Researcher: The target is a NifU family protein from Oscillibacter.

Target sequence: MEKRVKDLIAEINSFTSEGGFSVKFIALTAENVVKLRLEGPEVAAAQATMKSVIEQMAKTYMPEISGLEFV

Starting antibody Fv, numbered sequentially along each chain: VH: EVQLVESGGGLVQPGGSLRLSCAASGFTISDDVMHWVRQAPGKGLEWVASIFVPLGWTYYADSVKGRFTISADTSKNTAYLQMNSLRAEDTAVYYCARDDNPGGNPLTGAFAYWGQGTLVTVSS VL: DIQMTQSPSSLSASVGDRVTITCRASQSGIILVAWYQQKPGKAPKLLIYSDSNLQSGVPSRFSGSRSGTDFTLTISSLQPEDFATYYCQQHSFSLYTFGQGTKVEIK

Structure prediction before any mutation:
């Protein structure tokens, strides 16, 4: 489970790095919630769009995770 | 009804430039990923470029990187492909395409809508 | 980075035959595969998305499956309108790769 989560995050970063964003793996909880840190430009609209895109990427490619949490 | 209409193809000499347009109708491109895919005569499909329109992020196949530029104008609901330093191997029908999966999510990468294509011929 | 090797490059079949086309990804990873049908002079038509989901309006004789890095398109009973070229396509967020195509011809 954790290895596939790290693979997913690597693919997310291949997409998001175009805009100067970086996604870091923080933890995988016992409930299969993935904790992430989004780093990058502090433009509020871009931050919100990027979090939404990351949530959609995770849901589409790894539906077995129960949720995402940005820390 | 969703439609994509390409235009701007034609005959051009090697080293020349051409700009393709993809006019979208039936919805707005501002939330989408738009794509260009080409097909050389008698050959298979080759992805060329994509643009994540909400943030203007662009992605290119290695074969066109540095020569082609994808862009979008949301006020005209149109995507573009600027092609520079054209080569004979760029000769192809160029399609624009759009993802349409459940939820309108560009993340499946499946191209449900295609234009009719526009022919680009690079020849001396 | 990820290449899709599609096989066979062509096949001959009769109406009613079961047809199987395979794509192999060069490495494992977080990818999804789509399948397209193309007839001469026409744009491709999406058949299957996300490995196994049937696109709206596509007949149920088309199905897709995945086993590891092998992806398969199956036509359970070939119809006259199914003679065409078929492409697989992978997506890994920022890159897209098509297989070389499979031409399905009348035997």
């Amino acid at each position: 489970m954790e290895k596939r989560v790290k693979d997913l995050i690597a693919e997310i970063n291949s997409f998001t790095s175009e805009g100067g964003f970086s996604v870091k793996f923080i933890a995988l909880t016992a409930e299969n919630v993935v904790k992430l840190r989004l780093e990058g430009p502090e433009v509020a609209a871009a931050q919100a769009t990027m979090k939404s895109v990351i949530e959609q990427m995770a849901k589409t490619y790894m539906p077995e995770i129960s949720g995402l949490e940005f820390v | 009804e969703v439609q994509l209409v390409e235009s701007g193809g034609g005959l051009v000499q090697p080293g020349g430039s051409l700009r393709l347009s993809c006019a979208a109708s039936g919805f707005t491109i501002s939330d989408d990923v738009m794509h260009w895919v080409r097909q050389a005569p008698g050959k298979g499909l080759e992805w060329v470029a994509s643009i994540f329109v909400p943030l203007g992020w662009t992605y290119y196949a290695d074969s066109v990187k540095g020569r082609f530029t994808i862009s979008a104008d949301t006020s005209k609901n149109t995507a573009y492909l600027q092609m520079n330093s054209l080569r004979a191997e760029d000769t192809a029908v160029y399609y624009c395409a759009r993802d349409d999966n459940p939820g309108g999510n560009p993340l499946t990468g499946a191209f449900a809508y295609w234009g009719q294509g526009t022919l680009v011929t690079v020849s001396s | 980075d990820i290449q899709m090797t599609q096989s066979p490059s062509s096949l001959s079949a009769s109406v009613g035959d079961r047809v199987t086309i395979t794509c192999r990804a060069s490495q494992s990873g977080i990818i999804l595969v789509a399948w397209y049908q193309q007839k001469p002079g026409k744009a491709p038509k999406l058949l299957i998305y996300s490995d196994s989901n049937l696109q709206s309006g596509v007949p149920s004789r088309f199905s897709g499956s995945r086993s590891g890095t092998d992806f398969t398109l199956t036509i359970s009973s070939l119809q006259p309108e199914d003679f065409a070229t078929y492409y697989c396509q992978q997506h890994s967020f920022s890159l897209y790769t098509f297989g070389q195509g499979t031409k399905v011809e009348i035997k």

Modeller: Every structure and binding effect here, however plausible, is computed rather than measured.

Researcher: I'm thinking about heavy-chain Y59H+T108V. Worth it?

Modeller: Not for binding; no change is expected, so the starting design remains the baseline. Y59, in CDR-H2, lies against target F15 and E18 and hydrogen-bonds to the F15 backbone. Histidine keeps only the F15 packing, while V108 gives up a faint touch on target T60. A new hydrogen bond from light-chain S94 to target S14 may compensate.

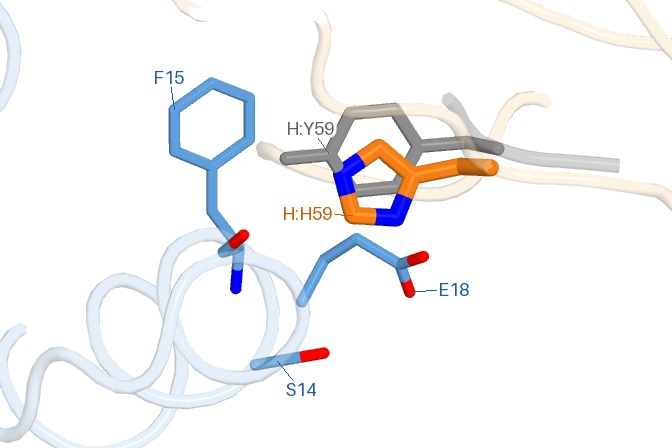
Heavy-chain Y59H near target S14, F15 and E18, with the old side chain gray, the new one orange and target residues blue. Here and below, any dashes link polar atoms that lie close in one sampled model; the text follows the consensus of the predictions, so the two can differ.

Researcher: How is the favourability of binding affected by heavy-chain L55V with light-chain L32G+S94L?

Modeller: It is predicted to drop sharply, and no reliable bound structure emerges. In the baseline, L55 rests on target A46 and T49, L32 on Y61, and S94 on F15. Shortening two leucines could remove packing while enlarging the serine crowds F15, but these effects can't be separated.

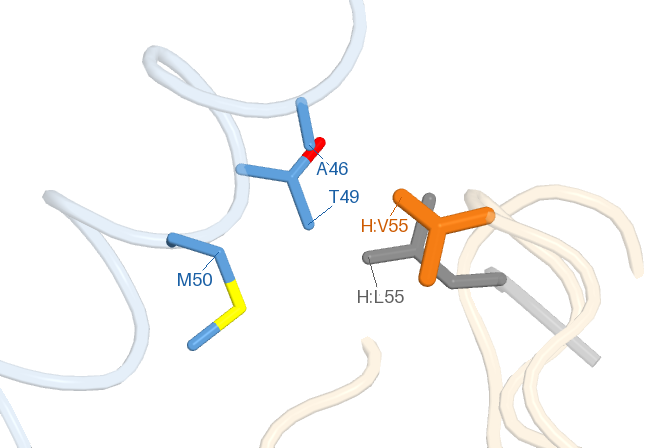
Heavy-chain L55V beside target A46, T49 and M50.

Researcher: Tell me what light-chain I30Y does to affinity.

Modeller: It leaves predicted affinity about the same. This CDR-L1 isoleucine sits against target D7, L8 and Y61. Tyrosine keeps those, reaches M62, and hydrogen-bonds to R4 and the Y61 backbone. The extra contacts bring no evident benefit, and the baseline stands.

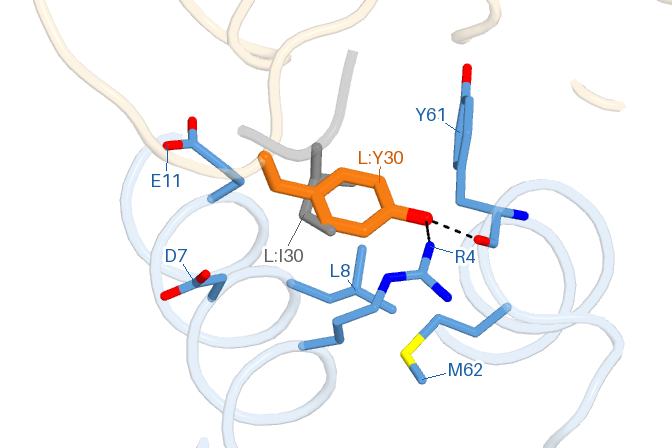
Light-chain I30Y among target R4, D7, L8, E11, Y61 and M62.

Researcher: What is the net effect of heavy-chain Y59I with light-chain I30V?

Modeller: A net loss in predicted binding. I59 still meets target F15, but lacks tyrosine's hydrogen bond and E18 contact. V30 only grazes target D7, leaving L8 and Y61. Histidine at 59 gave up the same contacts without an overall penalty, so I suspect the shorter valine, though neither mutation appears alone.

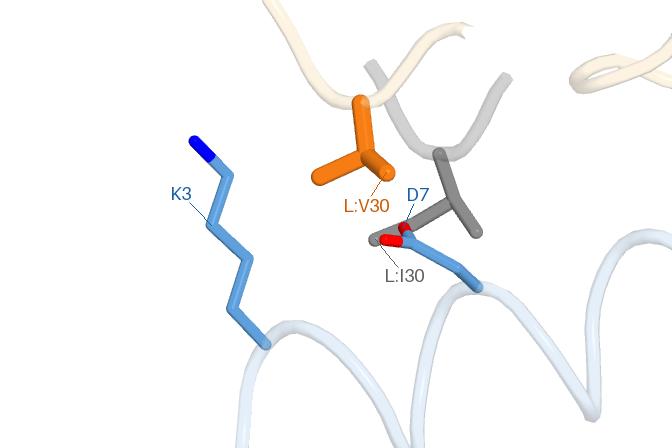
Light-chain I30V near target K3 and D7, with the old binder laid onto the new pose.

Researcher: Would heavy-chain L55Y+N105H hurt how this binder sticks?

Modeller: Yes, it's predicted to hurt. Y55 gains a hydrogen bond to target T49 but leaves A46. In CDR-H3, N105 packs against target Q56 and hydrogen-bonds to it, whereas histidine moves to V53. Heavy-chain F52 also loses target V53, so the pair may unsettle the fit along this helix.

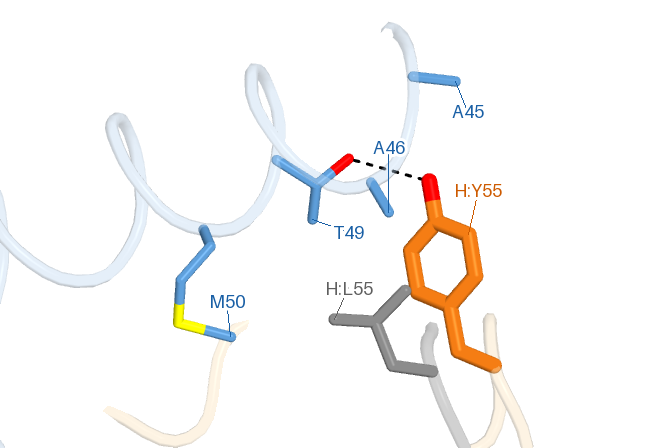
Heavy-chain L55Y beside target A45, A46, T49 and M50.

Researcher: How would you characterise the impact of heavy-chain F52G with light-chain S94T on the bound state?

Modeller: It is strongly destabilised in the prediction, with no trustworthy pose. The F52 ring spans target F15, T49 and V53, and glycine would leave that largely hydrophobic patch uncovered. That seems the likelier cause, but threonine also adds a branch where S94 meets target F15.

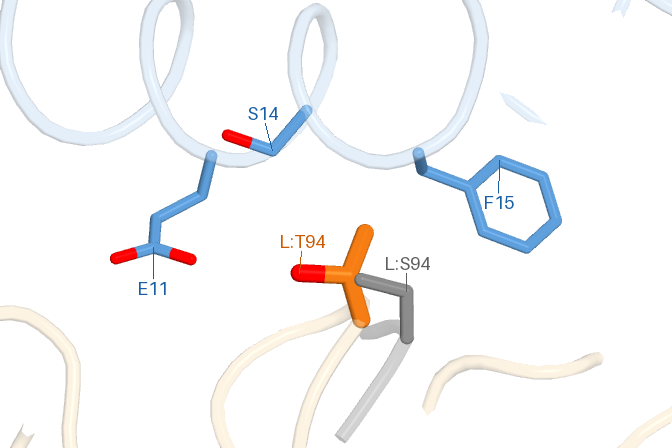
Light-chain S94T near target E11, S14 and F15.

Researcher: Is light-chain I30R+I31Y+S92A worth making?

Modeller: Probably not; binding is predicted to fall. R30 keeps isoleucine's contacts with target L8 and Y61 and forms a salt bridge with E11, but its positive charge sits near target R4, which may cancel the benefit. Y31 and A92 lose faint contacts with target Y61 and E11 respectively. Heavy-chain F52 also slips off target F15.

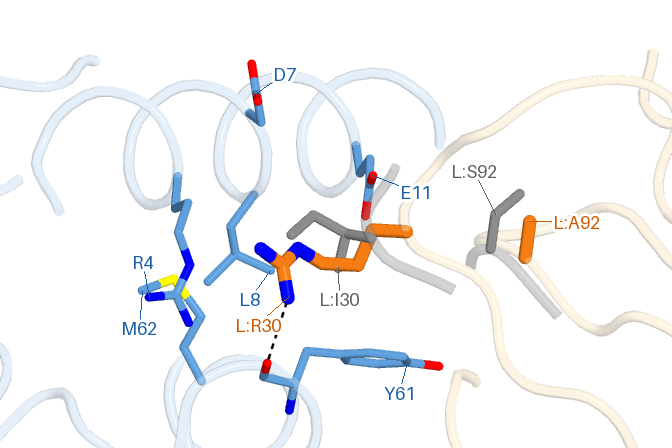
Light-chain I30R+S92A with target R4, D7, L8, E11, Y61 and M62.

Researcher: How does light-chain H91L affect the favourability of binding?

Modeller: It is essentially unaffected in the model. This CDR-L3 histidine hydrogen-bonds to target Y61, and leucine does so through its backbone instead. Light-chain S92 gains a hydrogen bond to target E11, while heavy-chain L107 trades target Q56 and M57 for F15. The histidine seems replaceable when its neighbours can adjust.

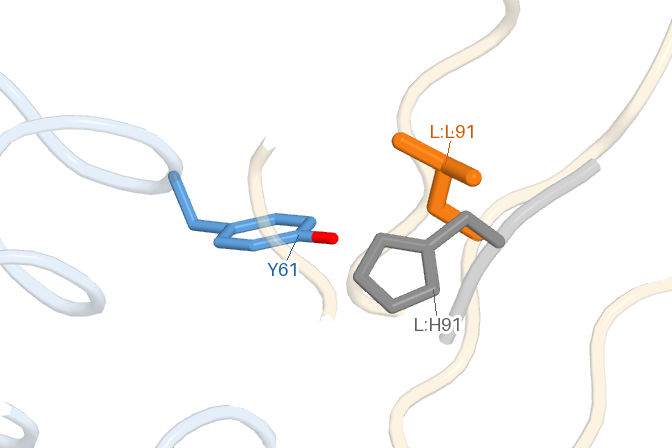
Light-chain H91L next to target Y61.

Researcher: What does heavy-chain L107R do to affinity?

Modeller: It leaves predicted affinity roughly unchanged. L107, in CDR-H3, packs against target Q56 and M57, and its backbone hydrogen-bonds to Y61. Arginine gives those up and lies against F15, perhaps using its aliphatic stem. Light-chain L32 picks up target T60, and the exchange comes out about even.

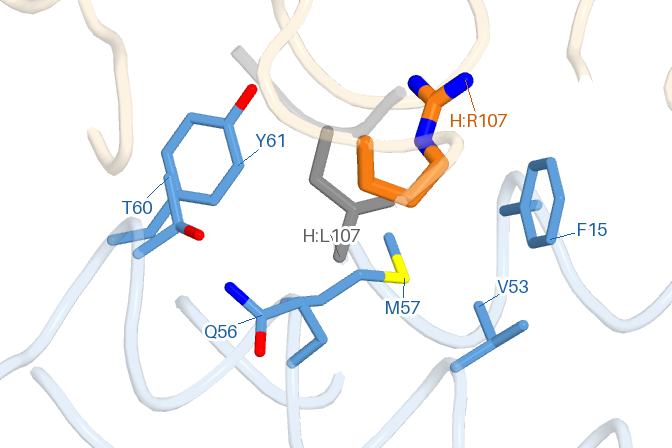
Heavy-chain L107R among target F15, V53, Q56, M57, T60 and Y61.

Researcher: What is the net effect of altering the baseline with heavy-chain P54K+N105K+L107I?

Modeller: No net effect is predicted. K54 brushes target T49, as proline does. K105 keeps asparagine's packing on target Q56 without the hydrogen bond, and I107 only skims target T60 and Y61. The thinner contacts don't explain the even result, but they suggest that neither N105's hydrogen bond nor L107's packing is essential.

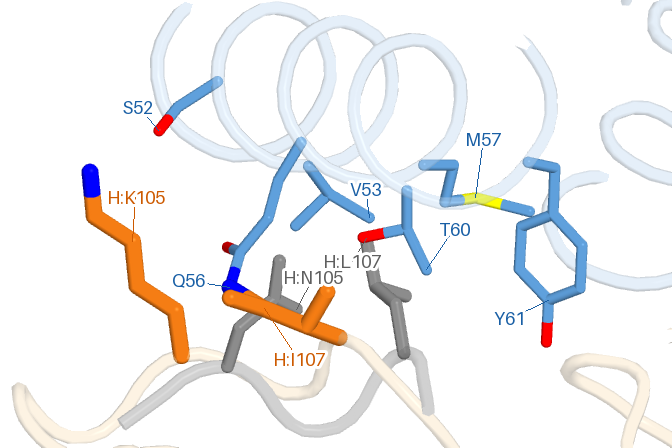
Heavy-chain L107I+N105K near target S52, V53, Q56, M57, T60 and Y61.

Researcher: Would heavy-chain F52D+W57H with light-chain F93T hurt binding?

Modeller: Yes, it's predicted to hurt badly, leaving no dependable pose. W57 covers target F15, T16, E18, G19, F21 and M50, F52 covers the adjoining patch, and F93 lies against target E11. All become smaller and more polar. Aspartate beside target F15 and V53 is probably costly, since burying a charge means stripping away its water, but any of these mutations could contribute.

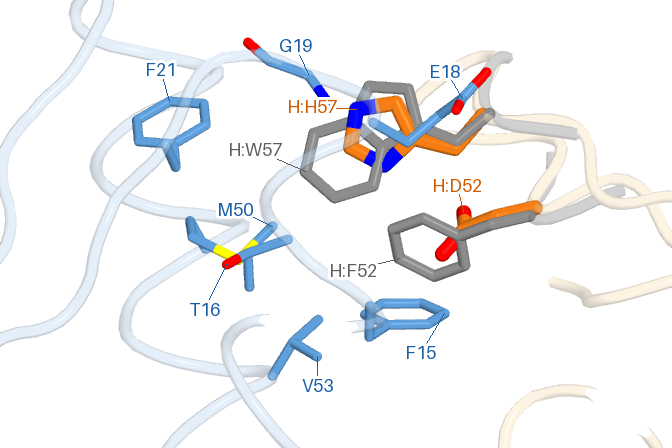
Heavy-chain W57H+F52D, laid onto the earlier design's pose, with target F15, T16, E18, G19, F21, M50 and V53.

Researcher: What impact does light-chain L32F have on the bound state?

Modeller: The modelled bound state is about as stable as before. Phenylalanine rests on target Y61 just as leucine does, while light-chain I30 loses its contact with that tyrosine. The larger ring may simply redistribute the packing, and the starting design is still the baseline.

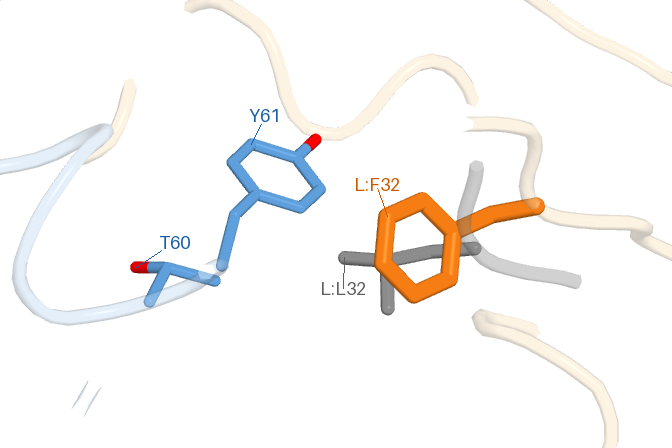
Light-chain L32F beside target T60 and Y61.

Researcher: I'm considering heavy-chain D31N+L107F. Worth it?

Modeller: Probably, yes. A gain in binding is predicted, and this candidate becomes the baseline. Position 31, in CDR-H1, makes no lasting target contact before or after. F107 keeps leucine's packing on target Q56 and M57 and adds F15 and V53, though the backbone hydrogen bond to Y61 goes. A broad ring bridging the helices plausibly does what arginine and isoleucine cannot, but removing the charge at 31 may contribute too.

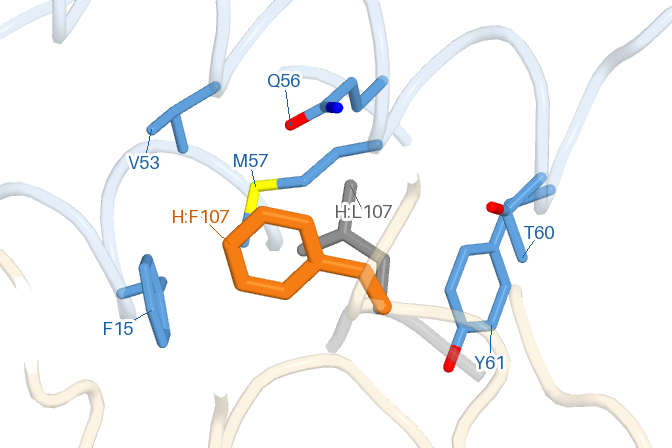
Heavy-chain L107F among target F15, V53, Q56, M57, T60 and Y61.

Researcher: How is the favourability of binding affected by light-chain I31W?

Modeller: It is predicted to stay about level, so the mutation isn't kept. Isoleucine only grazes target Y61, and tryptophan lies against E11 instead. A large ring beside a charged surface residue probably buries little useful hydrophobic area.

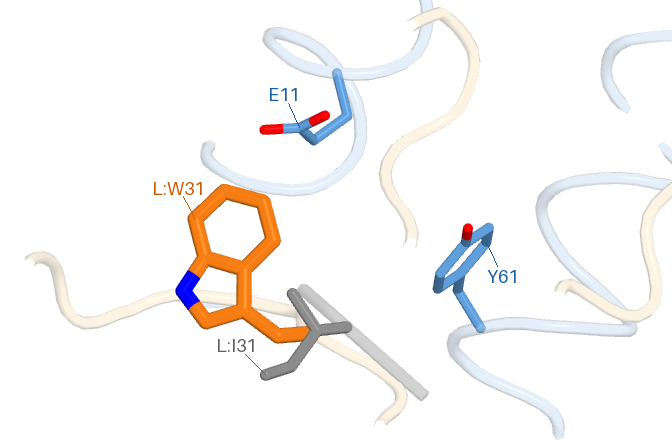
Light-chain I31W near target E11 and Y61.

Researcher: Tell me what heavy-chain F52Y+L55W does to affinity.

Modeller: Predicted affinity barely moves. In this baseline, F52 contacts target F15 and V53, and L55 contacts T49. Y52 keeps only F15, while W55 holds T49 and adds A46. Larger aromatics seem tolerated at these CDR-H2 positions, but the baseline stays as it is.

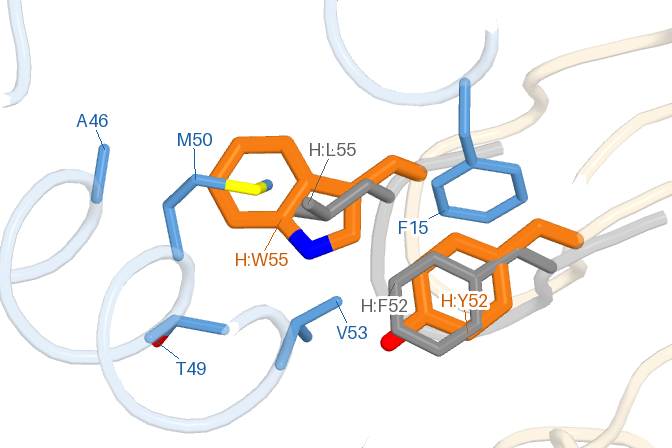
Heavy-chain L55W+F52Y with target F15, A46, T49, M50 and V53.

Researcher: What is the net effect of heavy-chain V33F+W57F with light-chain I31Y?

Modeller: A net gain in predicted binding, and all three carry forward. V33 has no stable target contact, but F33 reaches target F15, which heavy-chain F107 now leaves. F57 keeps target F15, E18, G19 and M50, giving up T16 and F21. Y31, like isoleucine, only brushes target Y61. Heavy-chain T58 and light-chain S92 gain hydrogen bonds to target E18 and E11 respectively. The rings may fit better around F15, though no single mutation can take the credit.

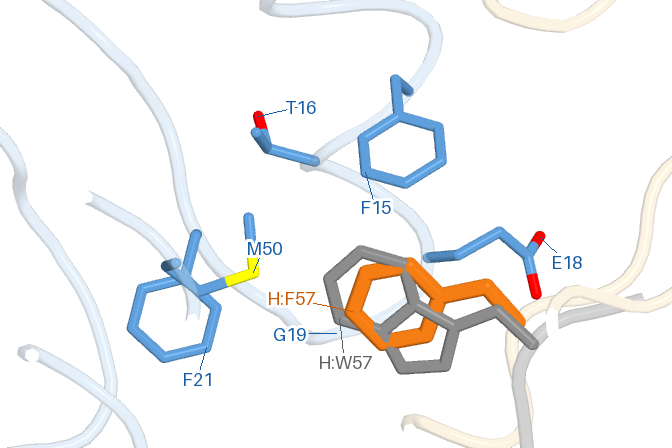
Heavy-chain W57F against target F15, T16, E18, G19, F21 and M50.

Researcher: Would light-chain F93P hurt how the binder sticks?

Modeller: No, it's predicted to help, and it joins the baseline. By now F93 contacts target L8, E11, I12, F15, M57 and Y61. Proline gives up L8, I12 and a backbone hydrogen bond to E11, and heavy-chain T58 loses its bond to target E18. However, heavy-chain F107 regains target F15, and the heavy-chain G104 backbone hydrogen-bonds to target Q56. The compact, rigid proline may steady CDR-L3 and let CDR-H3 settle closer.

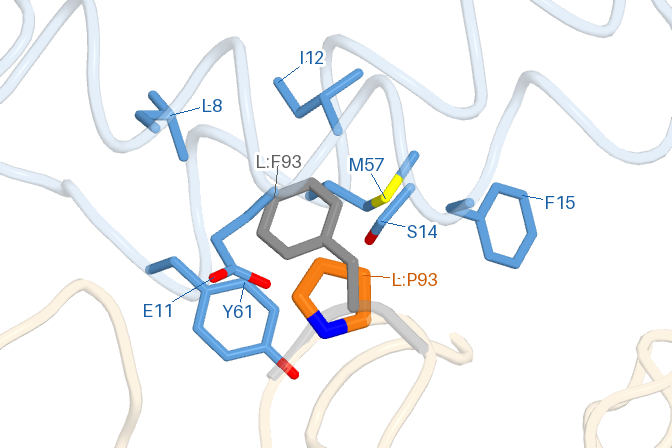
Light-chain F93P among target L8, E11, I12, S14, F15, M57 and Y61.

Researcher: Which design is best overall?

Modeller: That last candidate, with heavy-chain D31N+V33F+W57F+L107F and light-chain I31Y+F93P. It is predicted to bind far better than the start, with a confidently modelled interface.

Its sequence is: VH: EVQLVESGGGLVQPGGSLRLSCAASGFTISNDFMHWVRQAPGKGLEWVASIFVPLGFTYYADSVKGRFTISADTSKNTAYLQMNSLRAEDTAVYYCARDDNPGGNPFTGAFAYWGQGTLVTVSS VL: DIQMTQSPSSLSASVGDRVTITCRASQSGIYLVAWYQQKPGKAPKLLIYSDSNLQSGVPSRFSGSRSGTDFTLTISSLQPEDFATYYCQQHSPSLYTFGQGTKVEIK

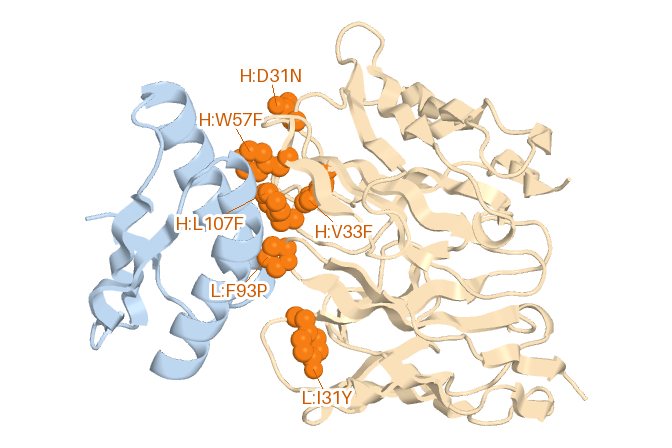
The final complex, with the target pale blue, the binder pale orange and side chains that differ from the start as orange spheres.

Researcher: So what does this target want from a binder?

Modeller: The predictions favour aromatic packing around target F15 and the nearby M50, V53 and M57. Phenylalanines at heavy-chain 33, 52, 57 and 107 supply it, together with heavy-chain Y59 and a compact proline at light-chain 93. Target Y61 is the other anchor, suited by sizeable hydrophobic side chains at light-chain 30 and 32 and hydrogen bonds from light-chain 91 and 92. Small polar residues complete the rim: light-chain S92 and S94 meet target E11 and S14, and heavy-chain N105 meets Q56 and T60.

The predictions disfavour combinations that strip the ring from heavy-chain 52, shrink light-chain 30 or 32, enlarge light-chain S94, or put a positive charge beside target R4, though each warning rests on mutations made together. Extra bulk or hydrogen bonds at the edge bring little expected gain on their own, so the modelling favours a close fit around target F15 and Y61 over simply adding contacts.